Interviewer: The target is an acetyltransferase from Enterococcus aquimarinus.

Target sequence: MIRQIDLNNIAQAKAVYELQQLAYSVEATYLGTRDIPPLQETFEAFQTCDEVFIGYEKEGVLVGVLGYCIKDEVIDIHRLFVHPAFFGQQIARALLQEVERHVHRKVVVMTGSQNQPAVRFYLKQGFELLKVVETSTNLSLSFFQKKPRD

Starting binder: SMLEALYIIATSEDPEARERAIRRLRERYGIPDEYVREFAEFAARIRAARRRGERLSPAEEREYRRRVREAYRIFFKLFGGDGASADEREER

This is the structural model for those sequences.
């Protein structure tokens, strides 16, 4: 059901990239802008990233992905996307719990402060708010952490 | 585009062009000041190497791509892009 993705395997890398592009394009429709930087990432550039990816498969189909980095003994969650047809099925929770179960390190993540569904999700998963970083826009970033527990 | 702004900061020898690109990152795309400062410092090293006729090393190319991805991620998150929302939303 959940497995690590091998980006050196072309078929696996393409499946992740295609799911990302699908999920991001749906999110982009709610952003209301033509300038959607994440959608401009090429497959070749994506393939060279140094993130670790885990994938949620349902009936042989990749429907969710979590990407993270390890830096200074901290797990930094960089990407989390779910196939839009599979919303509301606890896939994001399952992916996050899998990382937490297998890596006994502090986990950090950032998200937009105005993204209330995402903020609620992280709080429900036991993350705590560390700080808010203001920007030159009317938007801000919330940074969350969760300490390891055995 | 954000990619154009990042590229101008890393490659242009015109200080006014770089300053306009930096302002675009902060004001149009909401990129935090700390990221912009760190990217500008990296970019200055790249420009210095190019003035000496040096090509980017593979490590420098990976670093540039990593920083571009970070800027993309920041923008997407600021504007409400985060798949963590999937569990809190229902498909229509």
């Amino acid at each position: 059901m959940i497995r690590q993705i091998d980006l050196n395997n072309i078929a696996q890398a393409k499946a992740v990239y295609e799911l990302q592009q699908l999920a991001y394009s749906v999110e982009a429709t709610y952003l209301g802008t033509r300038d959607i930087p994440p959608l401009q990432e090429t497959f070749e550039a994506f393939q060279t990233c140094d993130e670790v990816f885990i994938g949620y498969e349902k009936e042989g189909v990749l429907v969710g992905v979590l990407g993270y980095c390890i830096k200074d003994e901290v797990i930094d969650i960089h990407r989390l996307f779910v196939h839009p047809a599979f919303f509301g099925q606890q896939i994001a929770r399952a992916l996050l719990q899998e990382v937490e179960r297998h890596v006994h390190r502090k986990v950090v993540v950032m998200t937009g402060s105005q993204n209330q569904p995402a903020v609620r999700f992280y709080l429900k998963q036991g993350f705590e708010l560390l700080k808010v970083v203001e920007t030159s826009t009317n938007l801000s970033l919330s940074f969350f952490q969760k300490k390891p527990r055995d | 585009s954000m990619l154009e702004a990042l590229y101008i900061i890393a490659t242009s020898e015109d200080p006014e062009a770089r300053e306009r690109a930096i302002r675009r990152l902060r004001e149009r795309y909401g990129i935090p000041d700390e990221y912009v400062r760190e990217f500008a410092e990296f970019a200055a090293r790249i420009r210095a190497a190019r003035r000496r006729g040096e090509r980017l090393s593979p490590a420098e190319e990976r670093e540039y791509r990593r920083r571009v991805r970070e800027a993309y991620r920041i923008f997407f998150k600021l504007f409400g892009g985060d798949g963590a929302s999937a569990d809190e939303r229902e498909e229509r």

Designer: All structures and outcomes here are computed, and none comes from a binding measurement.

Interviewer: What does binder Gly81 to Pro do?

Designer: It is predicted to weaken binding greatly. This loop glycine only grazes target Glu27 and Asn115. Proline rests against Glu27, while binder Gly80 and Lys77 lose hydrogen bonds to target Asn115 and the Met110 backbone, respectively. The rigid ring probably distorts the loop.

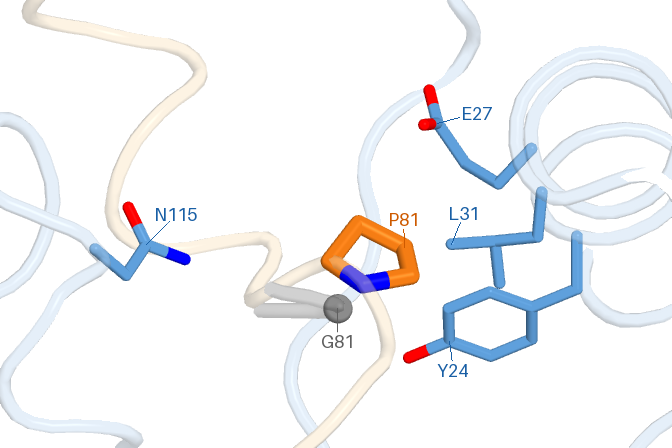
Gly81 to Pro near target Tyr24, Glu27, Leu31 and Asn115, with the old residue gray, the new orange and the target blue. The close-ups each come from a single predicted structure, whose polar contacts are dashed; the discussion ignores those that don't recur across predictions.

Interviewer: And binder Met2 to Trp with Arg73 to Leu?

Designer: That mutant is a far poorer predicted binder, with no reliable placement. Met2 hardly reaches target Pro37, whereas Arg73, in helix 4, lies against target His78 and Met110. Losing arginine is the likelier cause, but the mutations aren't separated.

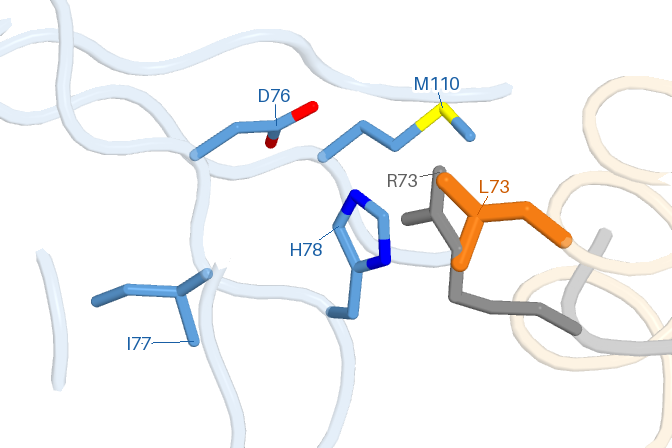
Arg73 to Leu beside target Asp76, His78 and Met110.

Interviewer: What about Ser1 to Ala with Ile74 to Gly in the binder?

Designer: The predicted effect is strongly negative, and the docking becomes uncertain. Ser1 has no lasting contact, but Ile74 leans on target Met110. Glycine removes that hydrophobic side chain and may loosen helix 4, though its share isn't isolated.

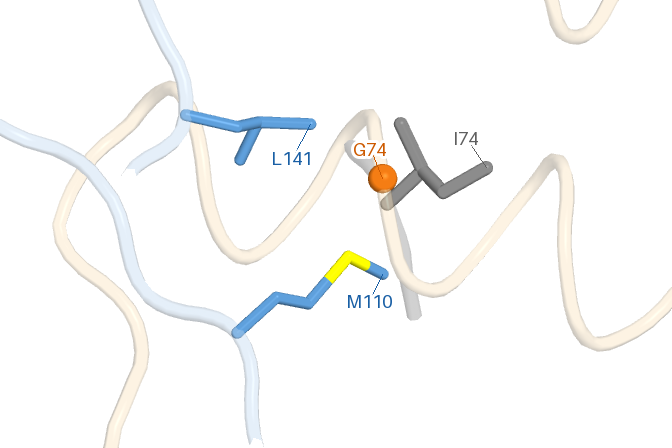
Ile74 to Gly with target Met110 and Leu141.

Interviewer: Binder Leu78 to Tyr?

Designer: Predicted binding weakens sharply. Leu78, on helix 4, nestles among target Thr135, Leu139, Ser140 and Leu141. With tyrosine no dependable pose emerges, so I can only infer that this patch suits leucine's size and nonpolar surface.

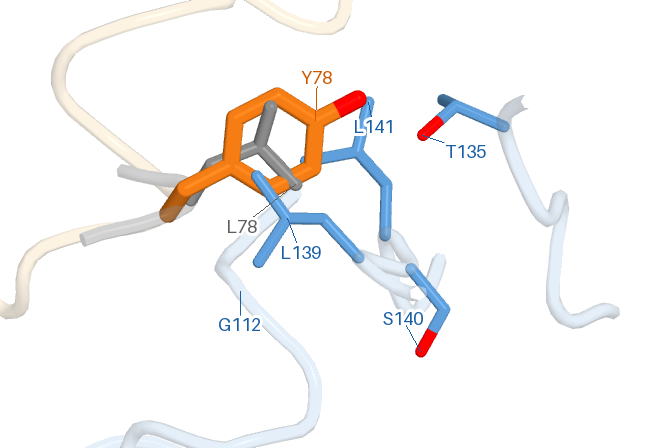
Leu78 to Tyr among target Thr135, Leu139, Ser140 and Leu141.

Interviewer: How does binder Phe75 to Leu fare?

Designer: It is a much poorer predicted binder. The helix 4 phenylalanine sits against target Pro37, and the mutant cannot be placed with confidence. Aromatic rings pair well with proline, and leucine may be unable to supply that flat face.

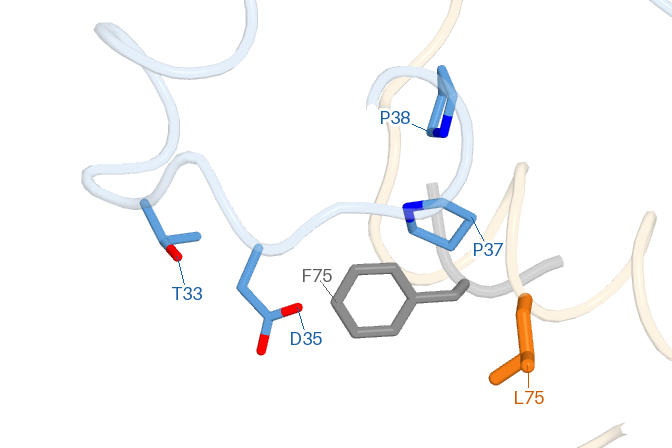
Phe75 to Leu near target Asp35, Pro37 and Pro38.

Interviewer: Suppose binder Arg73 changes to Lys?

Designer: That is predicted to weaken binding substantially. Lysine keeps target His78 but loses Met110, and binder Phe76 shifts from target Glu27 and Leu31 toward Pro37. The charge is unchanged, so arginine's reach and flat tip may be what matter.

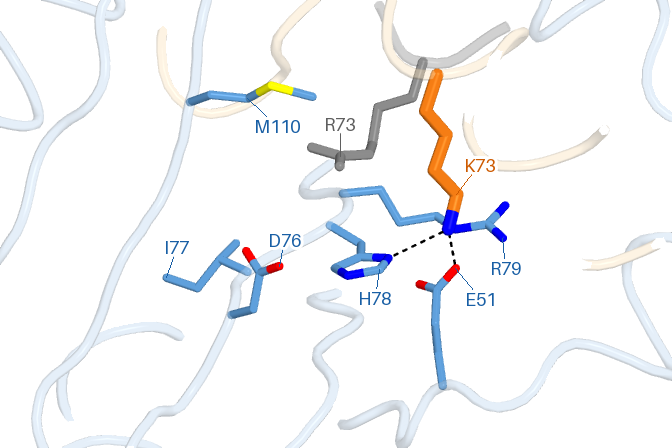
Arg73 to Lys beside target His78, Arg79 and Met110.

Interviewer: And binder Lys77 to Gln?

Designer: The predicted effect is large and negative, leaving no trustworthy pose. Lys77, in helix 4, hydrogen-bonds to the backbone of target Met110, touches Thr111 and pairs backbone to backbone with Gly112. Shorter, neutral glutamine may anchor less well along that strand.

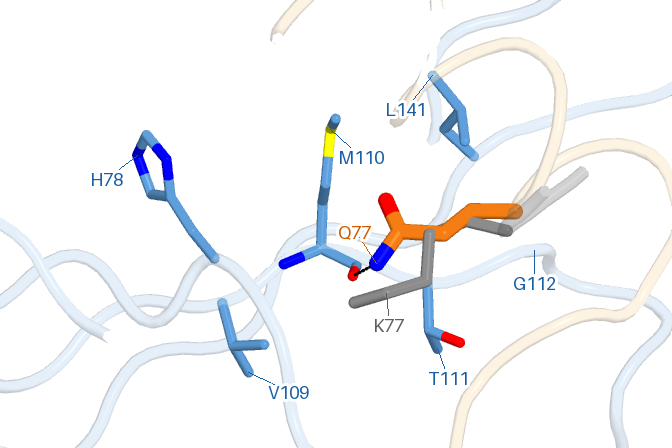
Lys77 to Gln along target Met110, Thr111 and Gly112.

Interviewer: What happens with binder Ala86 to Val?

Designer: It makes a poorer predicted binder. Ala86, in helix 5, fits against target Val82 and Phe87, with a backbone hydrogen bond to Gly88. Valine retains only Val82, and binder Asp87 loses its bond to the target Ile91 backbone. The branched side chain probably crowds this spot.

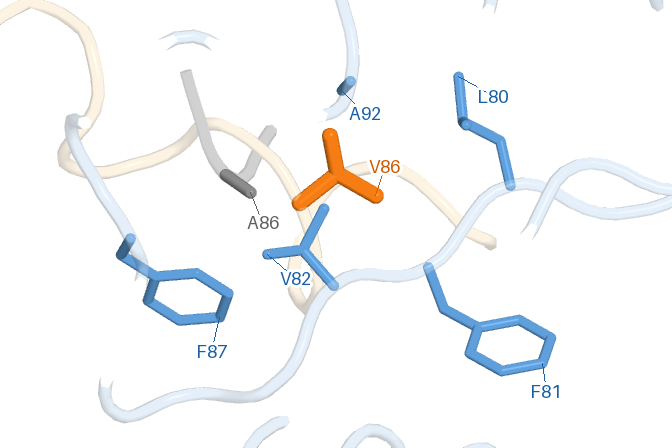
Ala86 to Val near target Val82, Phe87 and Ala92.

Interviewer: Binder Met2 to Phe together with Arg73 to Asn?

Designer: Binding is predicted to weaken a great deal. Phe2 now settles on target Pro37, and Asn73 hydrogen-bonds to the target His78 backbone, but arginine's packing against His78 and Met110 disappears. That echoes the lysine mutant, although Phe2 could contribute.

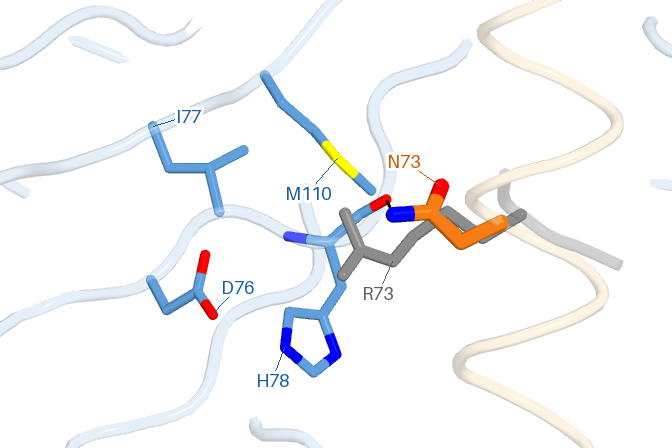
Arg73 to Asn beside target Ile77, His78 and Met110.

Interviewer: What about binder Ser1 to Lys?

Designer: The predicted effect is negative. Neither residue holds a contact from the chain's tip, and binder Arg73 even gains a salt bridge to target Asp76. The contacts don't explain this result.

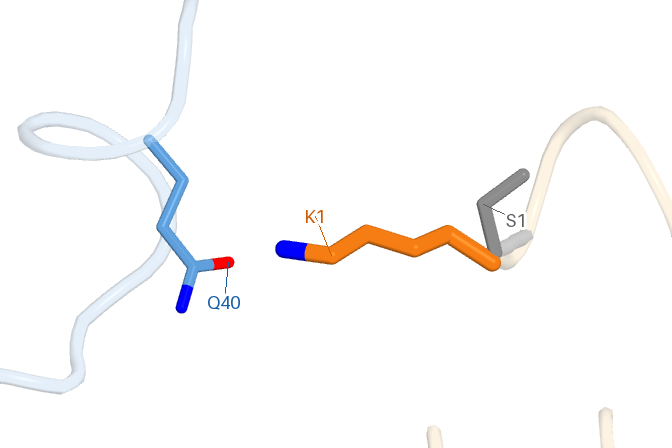
Ser1 to Lys near target Gln40, with the old binder overlaid on the new pose.

Interviewer: And binder Leu78 to Asn?

Designer: This is a far poorer predicted binder, without a credible pose. Asparagine is near leucine's size but polar. Taken with tyrosine, it suggests that the patch around target Leu139 and Leu141 needs both the right shape and a hydrophobic partner.

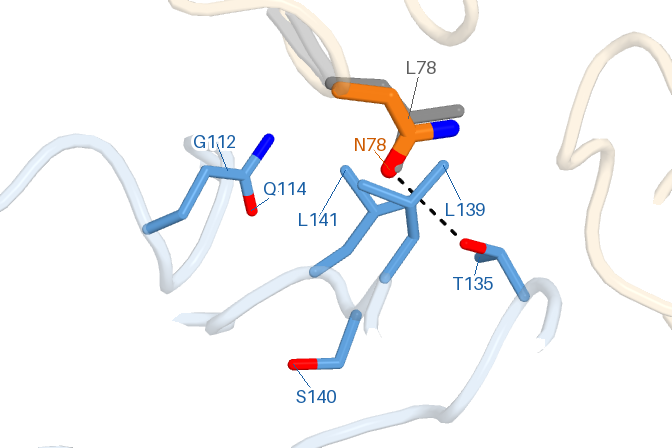
Leu78 to Asn among target Thr135, Leu139, Ser140 and Leu141.

Interviewer: How about Gly81 to Leu with Ser85 to Gly in the binder?

Designer: Together they are predicted to weaken binding. Leu81 reaches target Glu27 and Ile36, but binder Phe76 loses Glu27 and Leu31. In helix 5, Gly85 gives up serine's hydrogen bond to target Asn115. Either mutation could be responsible.

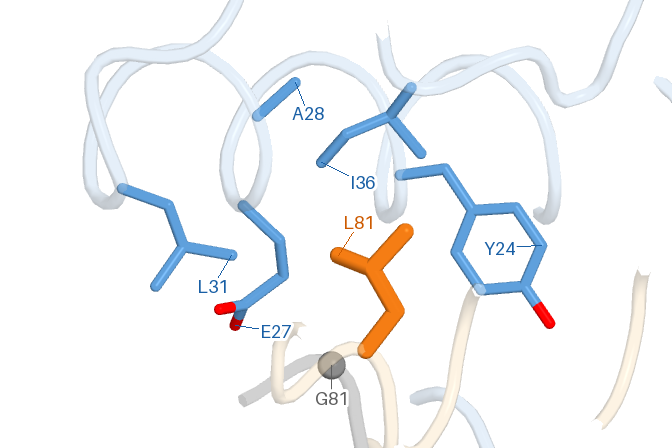
Gly81 to Leu near target Glu27, Leu31 and Ile36.

Interviewer: Binder Gly30 to Thr with Arg73 to Asp?

Designer: The pair gives a poorer predicted binder. Thr30, in a loop, meets target Thr137, which glycine only skims, while Asp73 scarcely reaches target His78 and Met110. The drop is smaller than in the earlier Arg73 mutants, but Thr30's part in that is unresolved.

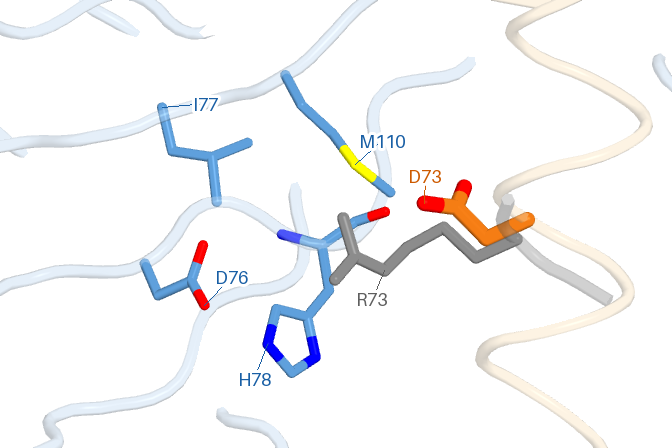
Arg73 to Asp beside target Asp76, His78 and Met110.

Interviewer: What does binder Gly83 to Val do?

Designer: Its predicted effect is negative. Gly83, in helix 5, makes a backbone hydrogen bond with target Leu80. Valine trades this for contact with target Ala23, Tyr24, Glu27 and Phe81. Its bulk presumably holds the backbones apart.

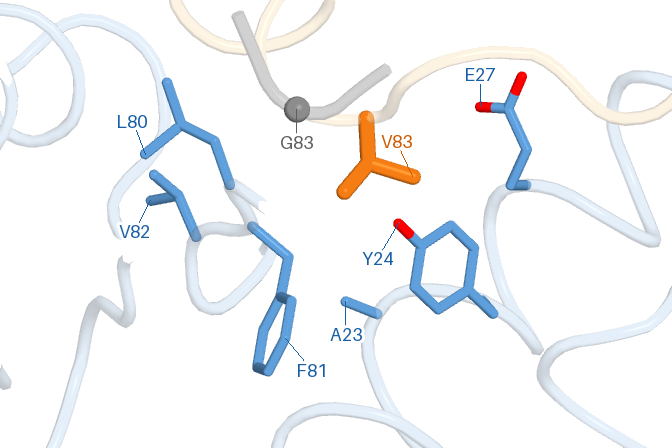
Gly83 to Val among target Tyr24, Glu27, Leu80 and Phe81.

Interviewer: And binder Phe76 to Leu with Phe79 to Met?

Designer: They are predicted to strengthen binding, and this mutant replaces the starting design as the incumbent. Both sit in helix 4. Leu76 keeps target Tyr24 and Pro38, drops Glu27 and Leu31, and adds Pro37. Position 79 moves from target Leu139 to Ile36, and binder Arg73 gains a hydrogen bond to target His78. Slimmer, more flexible side chains may seat the helix better, though neither mutation can be credited alone.

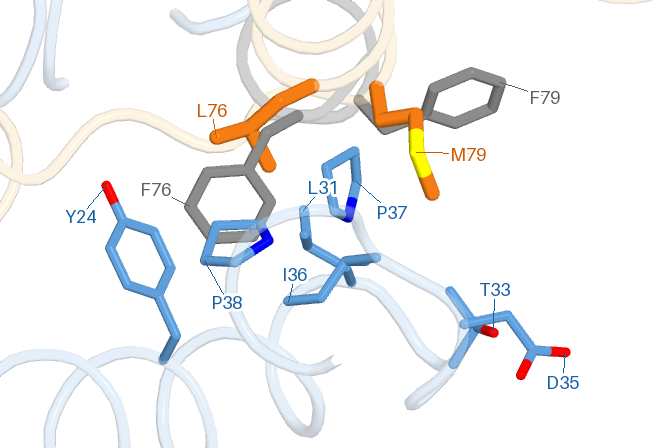
Phe76 to Leu and Phe79 to Met near target Tyr24, Ile36, Pro37 and Pro38.

Interviewer: On that incumbent, what about binder Gly30 to Ser?

Designer: It is a better predicted binder and becomes the incumbent. Glycine only brushes target Thr135 and Thr137, while serine rests on both and hydrogen-bonds to Thr137. Nearby, binder Arg26 bonds through its backbone to target Ser136, and binder Arg28 forms a salt bridge with target Asp35. A small hydroxyl side chain seems to suit this polar loop.

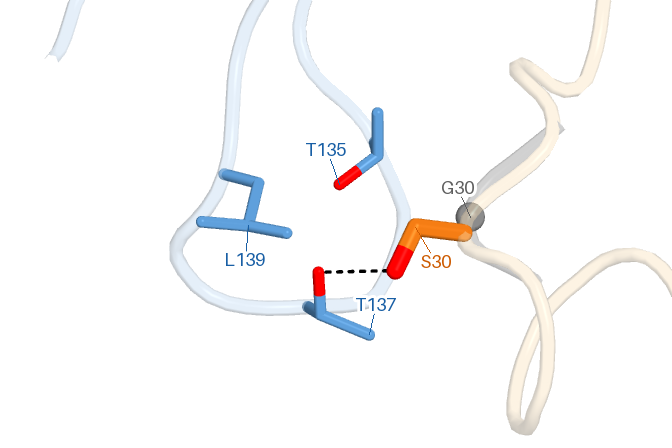
Gly30 to Ser beside target Thr135, Thr137 and Leu139.

Interviewer: Which design is best overall?

Designer: The one carrying Gly30 to Ser, Phe76 to Leu and Phe79 to Met. It is a far better predicted binder than the start, with a confidently modelled interface.

Final binder: SMLEALYIIATSEDPEARERAIRRLRERYSIPDEYVREFAEFAARIRAARRRGERLSPAEEREYRRRVREAYRIFLKLMGGDGASADEREER

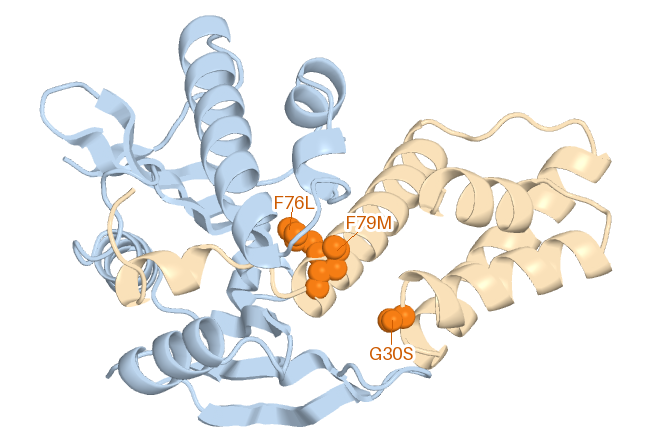
The whole final complex, with the target pale blue, the binder pale orange and the changed side chains as orange spheres.

Interviewer: So what does this target want from a binder?

Designer: The predictions favor a closely fitted helix 4. Binder Arg73, Ile74 and Lys77 gather around target Met110, and binder Leu78 covers target Leu139 and Leu141. Against target Ile36 to Pro38, they favor an aromatic ring at binder position 75, with leucine and methionine together at 76 and 79. Serine at 30 adds a hydrogen bond to the target's threonine-rich loop.

The following loop and helix 5 appear to need small residues: binder Gly81, Gly83 and Ala86. Binder Asp82 bonds to target Thr111 and Tyr122, Asp87 to the target backbone from Gln90 to Arg93, and Glu88 to target Arg120 and Lys124, although these acidic residues are never varied.

The predictions argue against bulk or rigidity at the small positions, polar or oversized replacements for binder Leu78, and even conservative swaps at 73, 75 and 77.